# Fitting a nanobody to a PPOX class oxidoreductase

How can a binder cover a greasy protein surface while accommodating the charged side chains and backbone groups around it? Burying hydrocarbon is favorable, but polar groups that lose their water need new partners. A 122-residue nanobody faces this problem on its target, a PPOX class F420-dependent oxidoreductase from Microbacteriaceae. All structures and binding effects here, however believable, are computed rather than measured.

Target sequence: MAETDAKIVAAGAAIILQTQKRDGSWVATPVTPTLTGERILLLTAANSGKAKRIRNFPGVKVAAGTNSGKTTGPERLATARRLEGPDAEAGLSLIRKKHPVVFGVIIRMRYKITKLEPAVFELSDIRAAA

Starting nanobody: QVQLAESGGGLVQAGGSLRLSCAASGRTSSISAMGWFRQAPGKERDFVAGIIVSSGTTYYADSVKGRFTITRDNYKNTLYLQMDSLKPEDTAVYYCKGTDLQLADFLIITVWGQGTLVTVSS

Predicted starting complex, target first:
Amino acid sequence: MAETDAKIVAAGAAIILQTQKRDGSWVATPVTPTLTGERILLLTAANSGKAKRIRNFPGVKVAAGTNSGKTTGPERLATARRLEGPDAEAGLSLIRKKHPVVFGVIIRMRYKITKLEPAVFELSDIRAAA
Amino acid sequence: QVQLAESGGGLVQAGGSLRLSCAASGRTSSISAMGWFRQAPGKERDFVAGIIVSSGTTYYADSVKGRFTITRDNYKNTLYLQMDSLKPEDTAVYYCKGTDLQLADFLIITVWGQGTLVTVSS
Repeated sequence: MAETDAKIVAAGAAIILQTQKRDGSWVATPVTPTLTGERILLLTAANSGKAKRIRNFPGVKVAAGTNSGKTTGPERLATARRLEGPDAEAGLSLIRKKHPVVFGVIIRMRYKITKLEPAVFELSDIRAAA
Repeated sequence: QVQLAESGGGLVQAGGSLRLSCAASGRTSSISAMGWFRQAPGKERDFVAGIIVSSGTTYYADSVKGRFTITRDNYKNTLYLQMDSLKPEDTAVYYCKGTDLQLADFLIITVWGQGTLVTVSS
């Protein structure tokens, strides 16, 4: 069986996510993936540059890589969509199952220490570049 | 650049107790959460217990609640798992996990120890 594009992209410790700026240039950042079935969920801060760029330009480039930002696998095109409401809650639950300890910190202390709101994104339409 | 080393595993009869230790070395100040996972032969690695370093908040799998206690010595950078009322189904390799959560990006960086075997005989 050939590996799916989702498995290829999520094969590393991180996904190297490239999001597009208004001037057309790309910013590469590592993000923590959660692969569940064929779905890839990403977690980032709602006020991050990557979240803002995805809101403006949902077409992204993704590749397997390291937490330090080094790519280790082939690049794919994808569409990133921010999950909202019940879908976001379900996405956080799936991510929490993989990382049960760290989500206590996010939920209990974000408004007191970090002022950060988590945002869950889902990758879809993962495909090879032409 | 964090290393984790587990110790304290061994053979114990059902109903007995063991205390596992996990010594953290290197750049330990970046660790925001620590925990214990276990893997029985032929099974996936399962969550056992965890602790948030800054708050001391603890979490337990339902299967170990009331029997296992996780603690951490901040001075020694050592995580402990007190395991009481052990059952044969607790037999597994126990792994220490350290997590650096970079909250600005919610990037989760994980380090694992090498594991320590716990065998509970009936």

Residues are numbered sequentially along each chain, not by an antibody scheme. At the start, the nanobody's CDR1, CDR2 and framework meet target residues Pro100, Val101 and Val105, while its CDR3 loop reaches from target Val102 across nearby strands and loops. Every substitution is made in the nanobody, on the best design so far, called the parent.

## 1. L103K/D105I/L107M

Problem: Could L103K/D105I/L107M weaken the interaction with the target?

Solution: Yes, predicted binding is far weaker, so the parent stays. In the parent, Asp105 forms a salt bridge with target Lys50, Leu107 rests on target Pro30, Val31 and Thr32, and Leu103 grazes target Leu116. The mutant cannot be placed reliably. Isoleucine cannot preserve the charge pair, but any of the three substitutions could contribute.

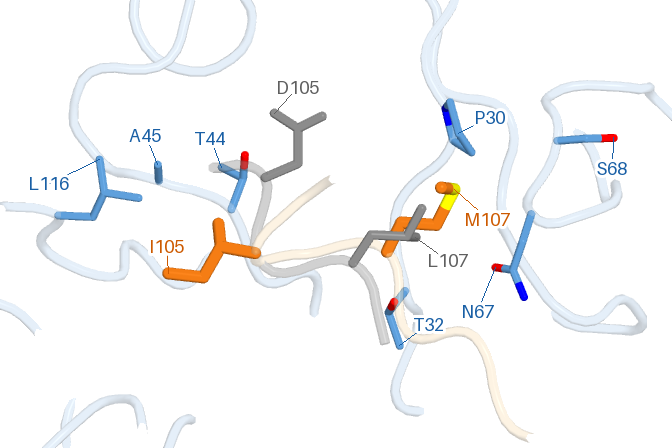
D105I and L107M overlaid on the parent's pose near target Pro30, Thr32 and Thr44, with old side chains gray, new ones orange and target residues blue. Only one of the repeated predictions is pictured each time, with dashes for its possible hydrogen bonds; some don't hold up in repeat predictions, and the text doesn't count them.

## 2. F106N

Problem: Is F106N a neutral change as far as binding goes?

Solution: No, it is predicted to be detrimental and is dropped. The parent's Phe106 sits in a pocket formed by target Leu43, Thr44, Ala45, Ile106, Leu116, Glu117 and Pro118. The mutant's position is uncertain, but a small, polar asparagine probably leaves this largely nonpolar space underfilled.

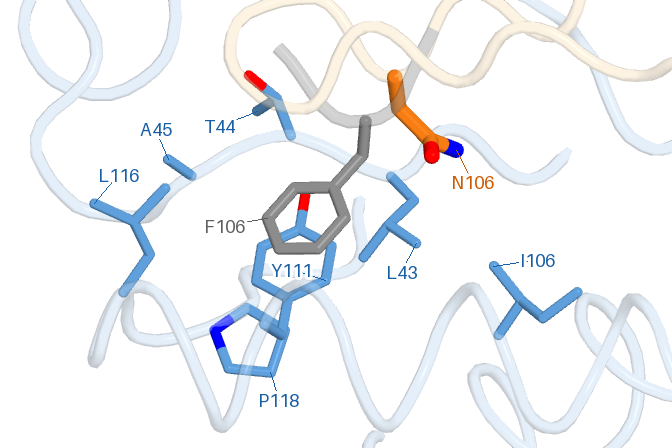
F106N among target Leu43, Ala45, Leu116 and Pro118.

## 3. F106R

Problem: What is the verdict on F106R?

Solution: Strongly detrimental, by prediction, so the nanobody keeps Phe106. No dependable bound arrangement emerges. Arginine is long enough to reach into the ring's pocket, but burying its charge beside target Leu43 and Leu116 is presumably costly.

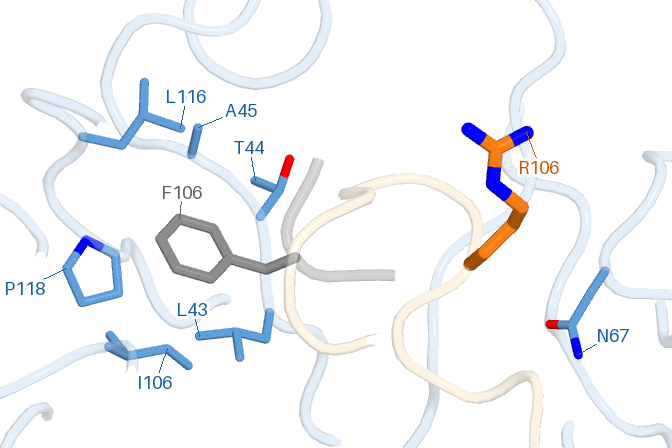
F106R overlaid on the parent's pose near target Leu43, Ile106 and Leu116.

## 4. T99L

Problem: Does the T99L mutant retain, exceed or fall short of the parent's binding?

Solution: It is predicted to fall short and is set aside. The parent's Thr99 lies against target Val102, whereas the mutant's contacts are unresolved. Leucine seems a natural partner for valine, but its extra bulk or the loss of a polar group may suit this spot poorly.

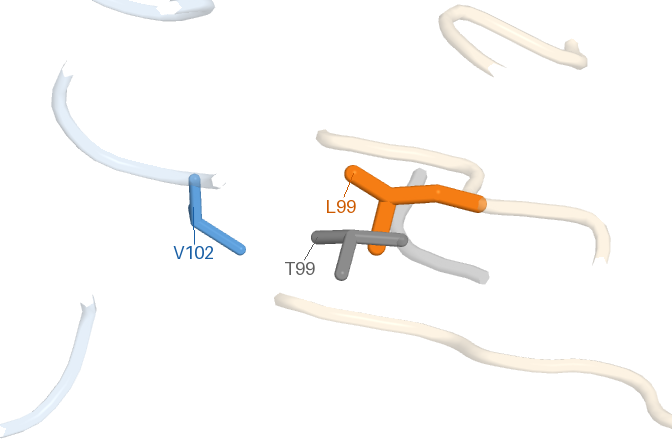
T99L beside target Val102.

## 5. I108V

Problem: Would the I108V mutant outcompete the parent for the target?

Solution: No, it is expected to lose, and the parent stands. Nanobody Ile108 makes a backbone hydrogen bond to target Thr32 and nestles against that residue, His99 and Val102. Valine is one carbon smaller and may loosen the fit, though the mutant's placement is too uncertain to show this.

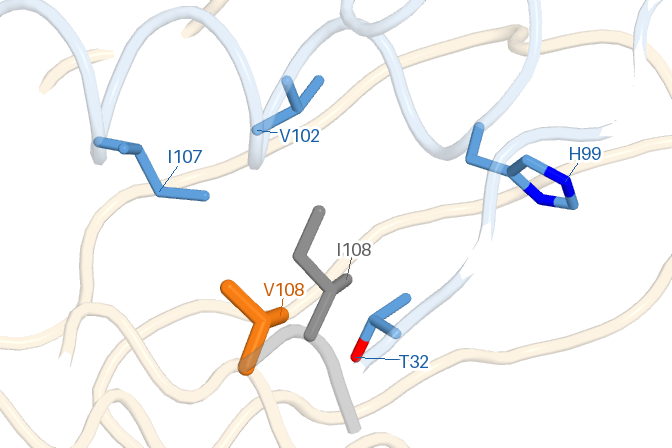
I108V near target Thr32, His99 and Val102.

## 6. Q102R

Problem: Could Q102R weaken the interaction?

Solution: Unlikely; it is predicted to strengthen it, and this mutant becomes the parent. Nanobody Gln102 has no consistent partner, while arginine brushes target Pro30. Elsewhere, the nanobody's framework Phe37 gains contact with target Pro100. So light a touch hardly explains the gain, which may come indirectly from how the nanobody settles.

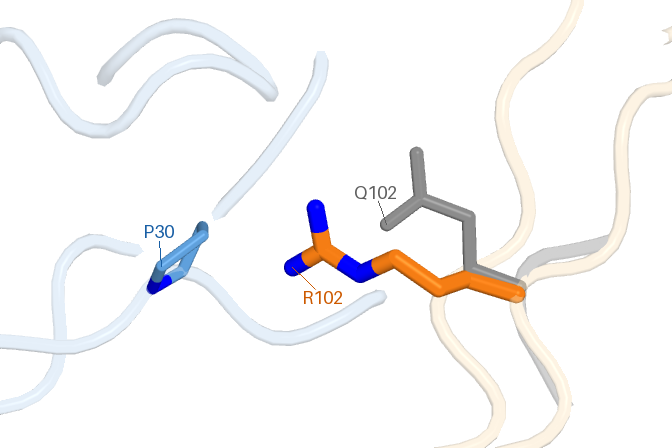
Q102R beside target Pro30.

## 7. T99D

Problem: Is T99D neutral for binding?

Solution: No, it is computed to be beneficial and is carried forward with Q102R. Aspartate touches target Val102 as threonine does, and nanobody Ala33 now reaches that valine too. No salt bridge appears to account for the gain. Together with the leucine result, this suggests that a compact, polar side chain helps the neighboring residues seat themselves.

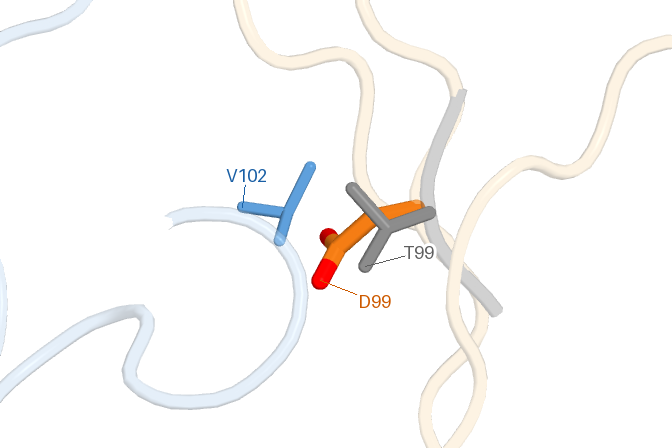
T99D beside target Val102.

## 8. S32H/D100E/T110S

Problem: What is the verdict on S32H/D100E/T110S?

Solution: Beneficial, by prediction, and all three join the parent. Nanobody His32 lightly touches target Val105, where serine has no steady contact. Nanobody position 100 has no steady partner either way, and position 110 still skims target Asn67 and His99. The nanobody's Leu107 gains target Asn67, while its Leu101 loses target Val102. These shifts do not identify which substitution helps.

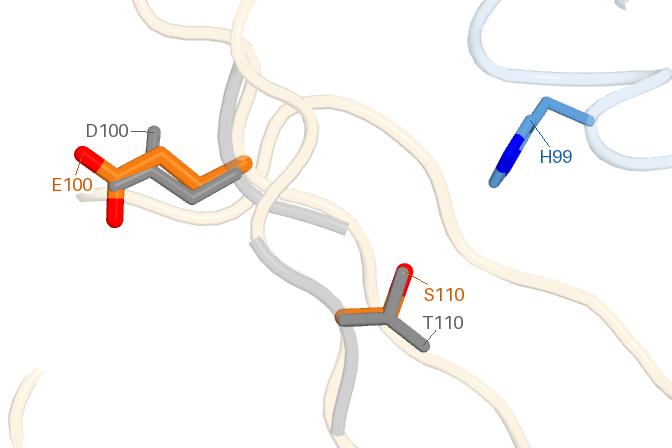
T110S and D100E, shown with target His99.

## 9. S55G

Problem: Does the S55G mutant retain, exceed or fall short of the parent's binding?

Solution: It retains about the same predicted binding, so the parent stays. Nanobody Ser55 hydrogen bonds to target Arg108, which glycine only grazes. The neighboring nanobody Ser54 gains a backbone hydrogen bond to that arginine, plausibly making up the loss.

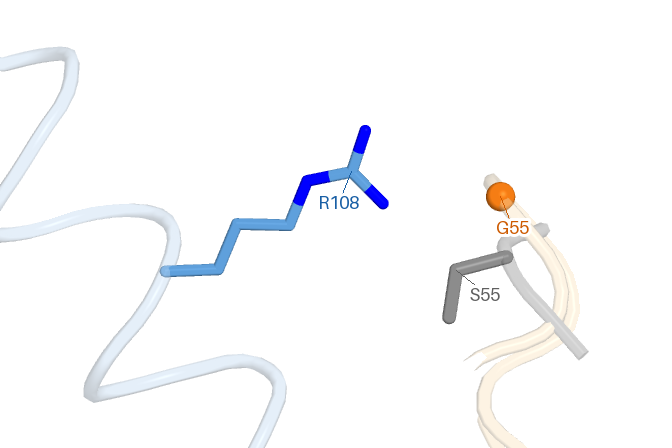
S55G beside target Arg108.

## 10. D99Y

Problem: Would the D99Y mutant outcompete the parent?

Solution: No, it is expected to lose by a wide margin and is discarded. The parent's Asp99 fits against target Val102, but tyrosine yields no trustworthy complex. Both leucine and tyrosine fare poorly here, which suggests little room for bulk.

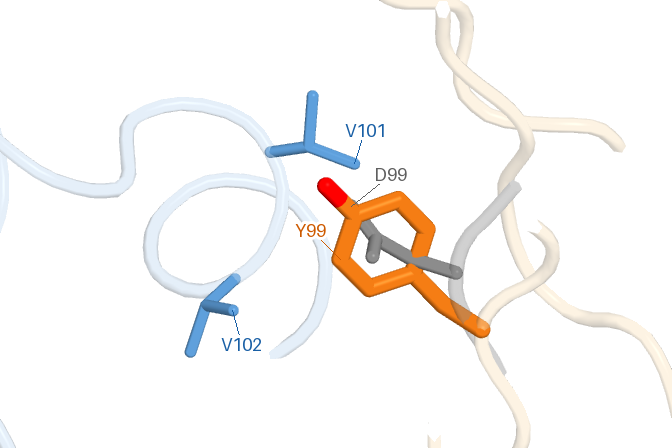
D99Y near target Val101 and Val102.

## 11. S55M/L107P/I108K

Problem: Could S55M/L107P/I108K weaken the interaction?

Solution: Yes, the predicted weakening is severe, and the parent remains. The mutant has no clear placement, so the causes are inferred and cannot be separated. Methionine removes the hydroxyl facing target Arg108. Proline may distort the loop lying along target Pro30 to Thr32, and lysine brings a charge to where isoleucine meets target Val102.

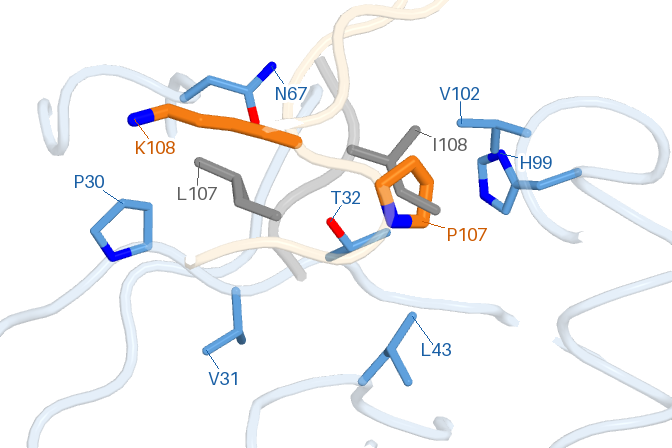
I108K and L107P overlaid on the parent's pose near target Pro30, Thr32, His99 and Val102.

## 12. S110T

Problem: Is S110T a neutral change?

Solution: Yes, it is predicted to be about neutral, and the parent keeps Ser110. Either side chain only brushes target Asn67 and His99. Because this reverses one substitution from mutant 8, that earlier gain probably owes more to S32H, D100E or both.

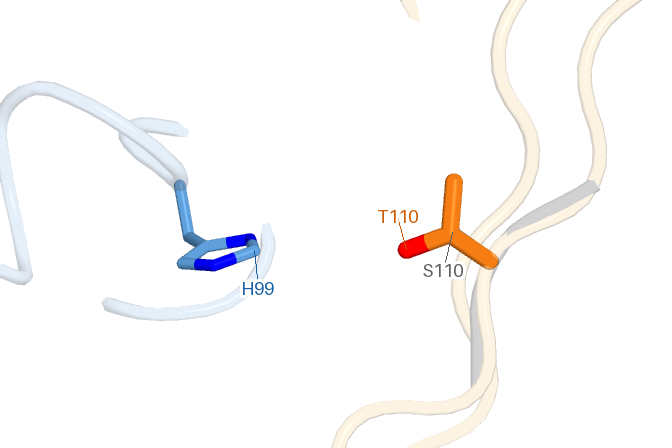
S110T beside target His99.

## 13. F106W

Problem: What is the verdict on F106W?

Solution: Strongly detrimental in the prediction, so it is not kept. Tryptophan occupies the same pocket as phenylalanine but loses target Ile106 and Glu117, and nanobody Asp105 loses its backbone hydrogen bond to target Thr44. The larger double ring probably sits differently and displaces the adjoining backbone.

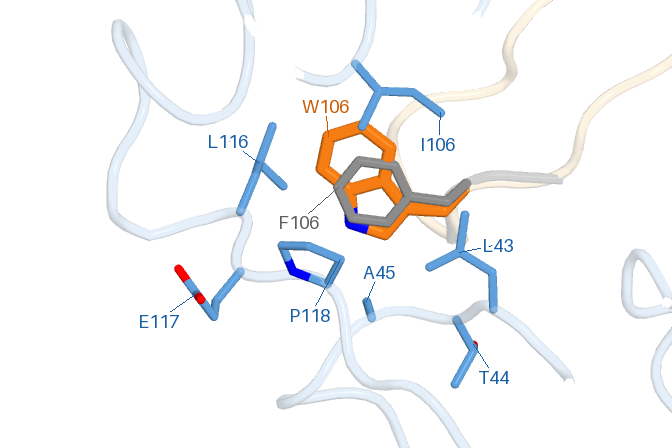
F106W among target Thr44, Ile106, Leu116 and Glu117.

## 14. F106Y

Problem: Does the F106Y mutant retain, exceed or fall short of the parent's binding?

Solution: It roughly retains it, by prediction, and the parent is unchanged. Tyrosine keeps the ring's contacts except target Glu117 and adds a hydrogen bond to the backbone of target Leu116. That bond may just repay the cost of taking the hydroxyl out of water. The pocket appears to prefer a single six-membered ring.

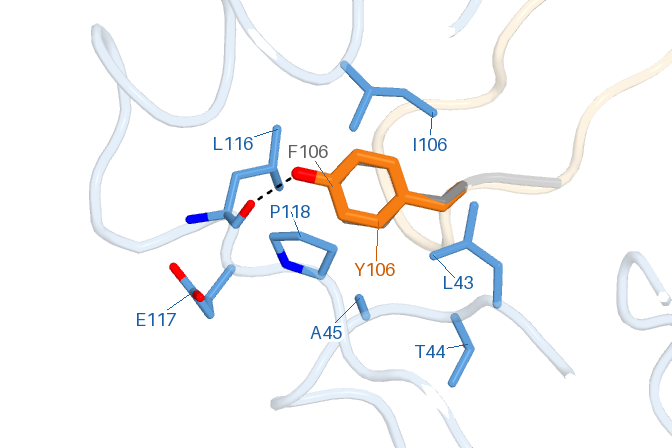
F106Y among target Leu43, Leu116, Glu117 and Pro118.

## 15. I51G/T57I/L101W

Problem: Would the I51G/T57I/L101W mutant outcompete the parent?

Solution: No, it is expected to lose and is dropped. Nanobody positions 51 and 57 still only graze target Val101 and Arg108, respectively. Tryptophan keeps leucine's contact with target Val105 but trades target Ile106 for Val102.

New contacts form, including nanobody Tyr59 with target Gly104. However, the nanobody's Ala33 loses target Val102, its Ile52 loses target Gly104, and its Asp105 loses the backbone bond to target Thr44. Tryptophan may shift the interface, or glycine may loosen CDR2; this mutant cannot distinguish them.

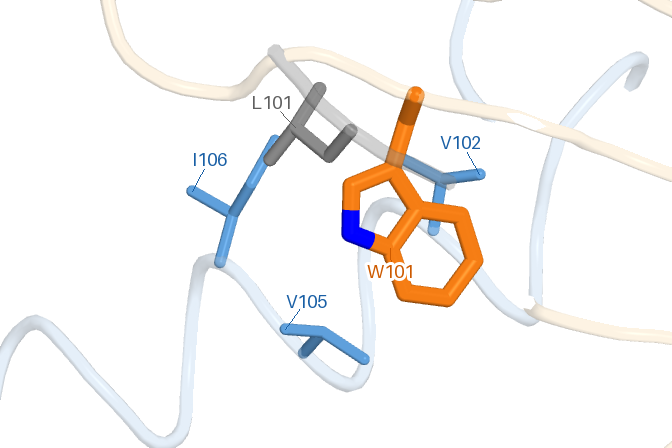
L101W near target Val102, Val105 and Ile106.

## 16. A33Q

Problem: Could A33Q weaken the interaction?

Solution: Yes, it is predicted to weaken it greatly, so alanine stays. The methyl group of nanobody Ala33 tucks against target Val101 and Val102. The mutant cannot be positioned with confidence, probably because a longer, polar glutamine prevents close approach to this nonpolar helix surface.

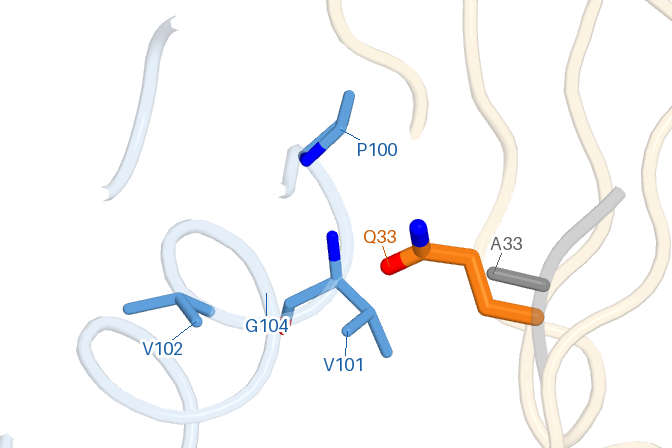
A33Q near target Pro100, Val101 and Val102.

## 17. I108V

Problem: Is I108V neutral in the current parent?

Solution: No, it is predicted to be strongly detrimental, and isoleucine remains. Valine keeps the backbone hydrogen bond to target Thr32 and still meets target Thr32 and Val102, but loses His99. The nanobody's Phe37 also loses target Pro100 and its Phe106 loses target Glu117, although its Leu101 regains target Val102. As with mutant 5, one carbon seems to matter, perhaps by setting how the surrounding interface sits.

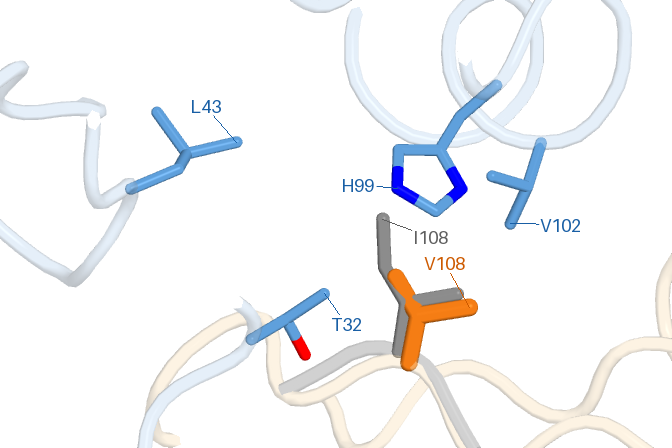
I108V near target Thr32, Leu43, His99 and Val102.

## The resulting design

The best design is mutant 8, which carries S32H/T99D/D100E/Q102R/T110S relative to the start. Its predicted binding is far better than the starting nanobody's, and its interface is modelled with moderate confidence.

Final nanobody: QVQLAESGGGLVQAGGSLRLSCAASGRTSSIHAMGWFRQAPGKERDFVAGIIVSSGTTYYADSVKGRFTITRDNYKNTLYLQMDSLKPEDTAVYYCKGDELRLADFLIISVWGQGTLVTVSS

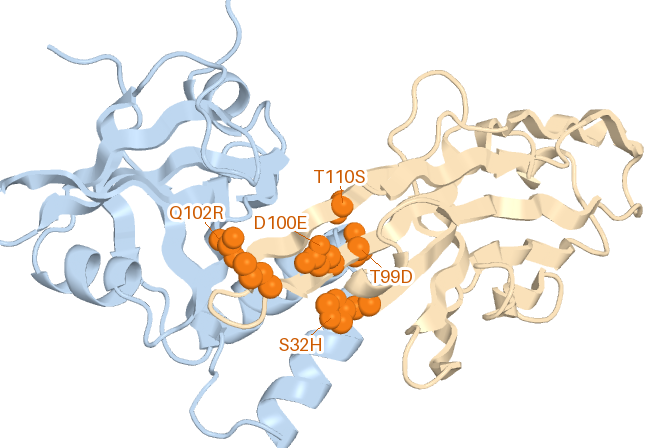
The whole final complex, with the target pale blue, the nanobody pale orange and side chains that differ from the start as orange spheres.

## What this target wants from a binder

The predictions favor a closely fitted, largely nonpolar CDR3. Nanobody position 106 suits phenylalanine or tyrosine in the pocket around target Leu43 and Leu116, and position 108 favors isoleucine over valine. The nanobody's Asp105, paired with target Lys50, and its Leu107, lying along target Pro30 to Thr32, look worth preserving, though neither is tested alone.

Facing target Val101 and Val102, the predictions favor compact side chains: alanine at nanobody position 33 and aspartate at 99. At the nanobody's periphery, arginine is preferred to glutamine at 102, while 55 accepts serine or glycine and 110 accepts serine or threonine. The modelled results argue against adding bulk at 33 or 99, shortening 108, or putting a small polar, charged or oversized side chain at 106.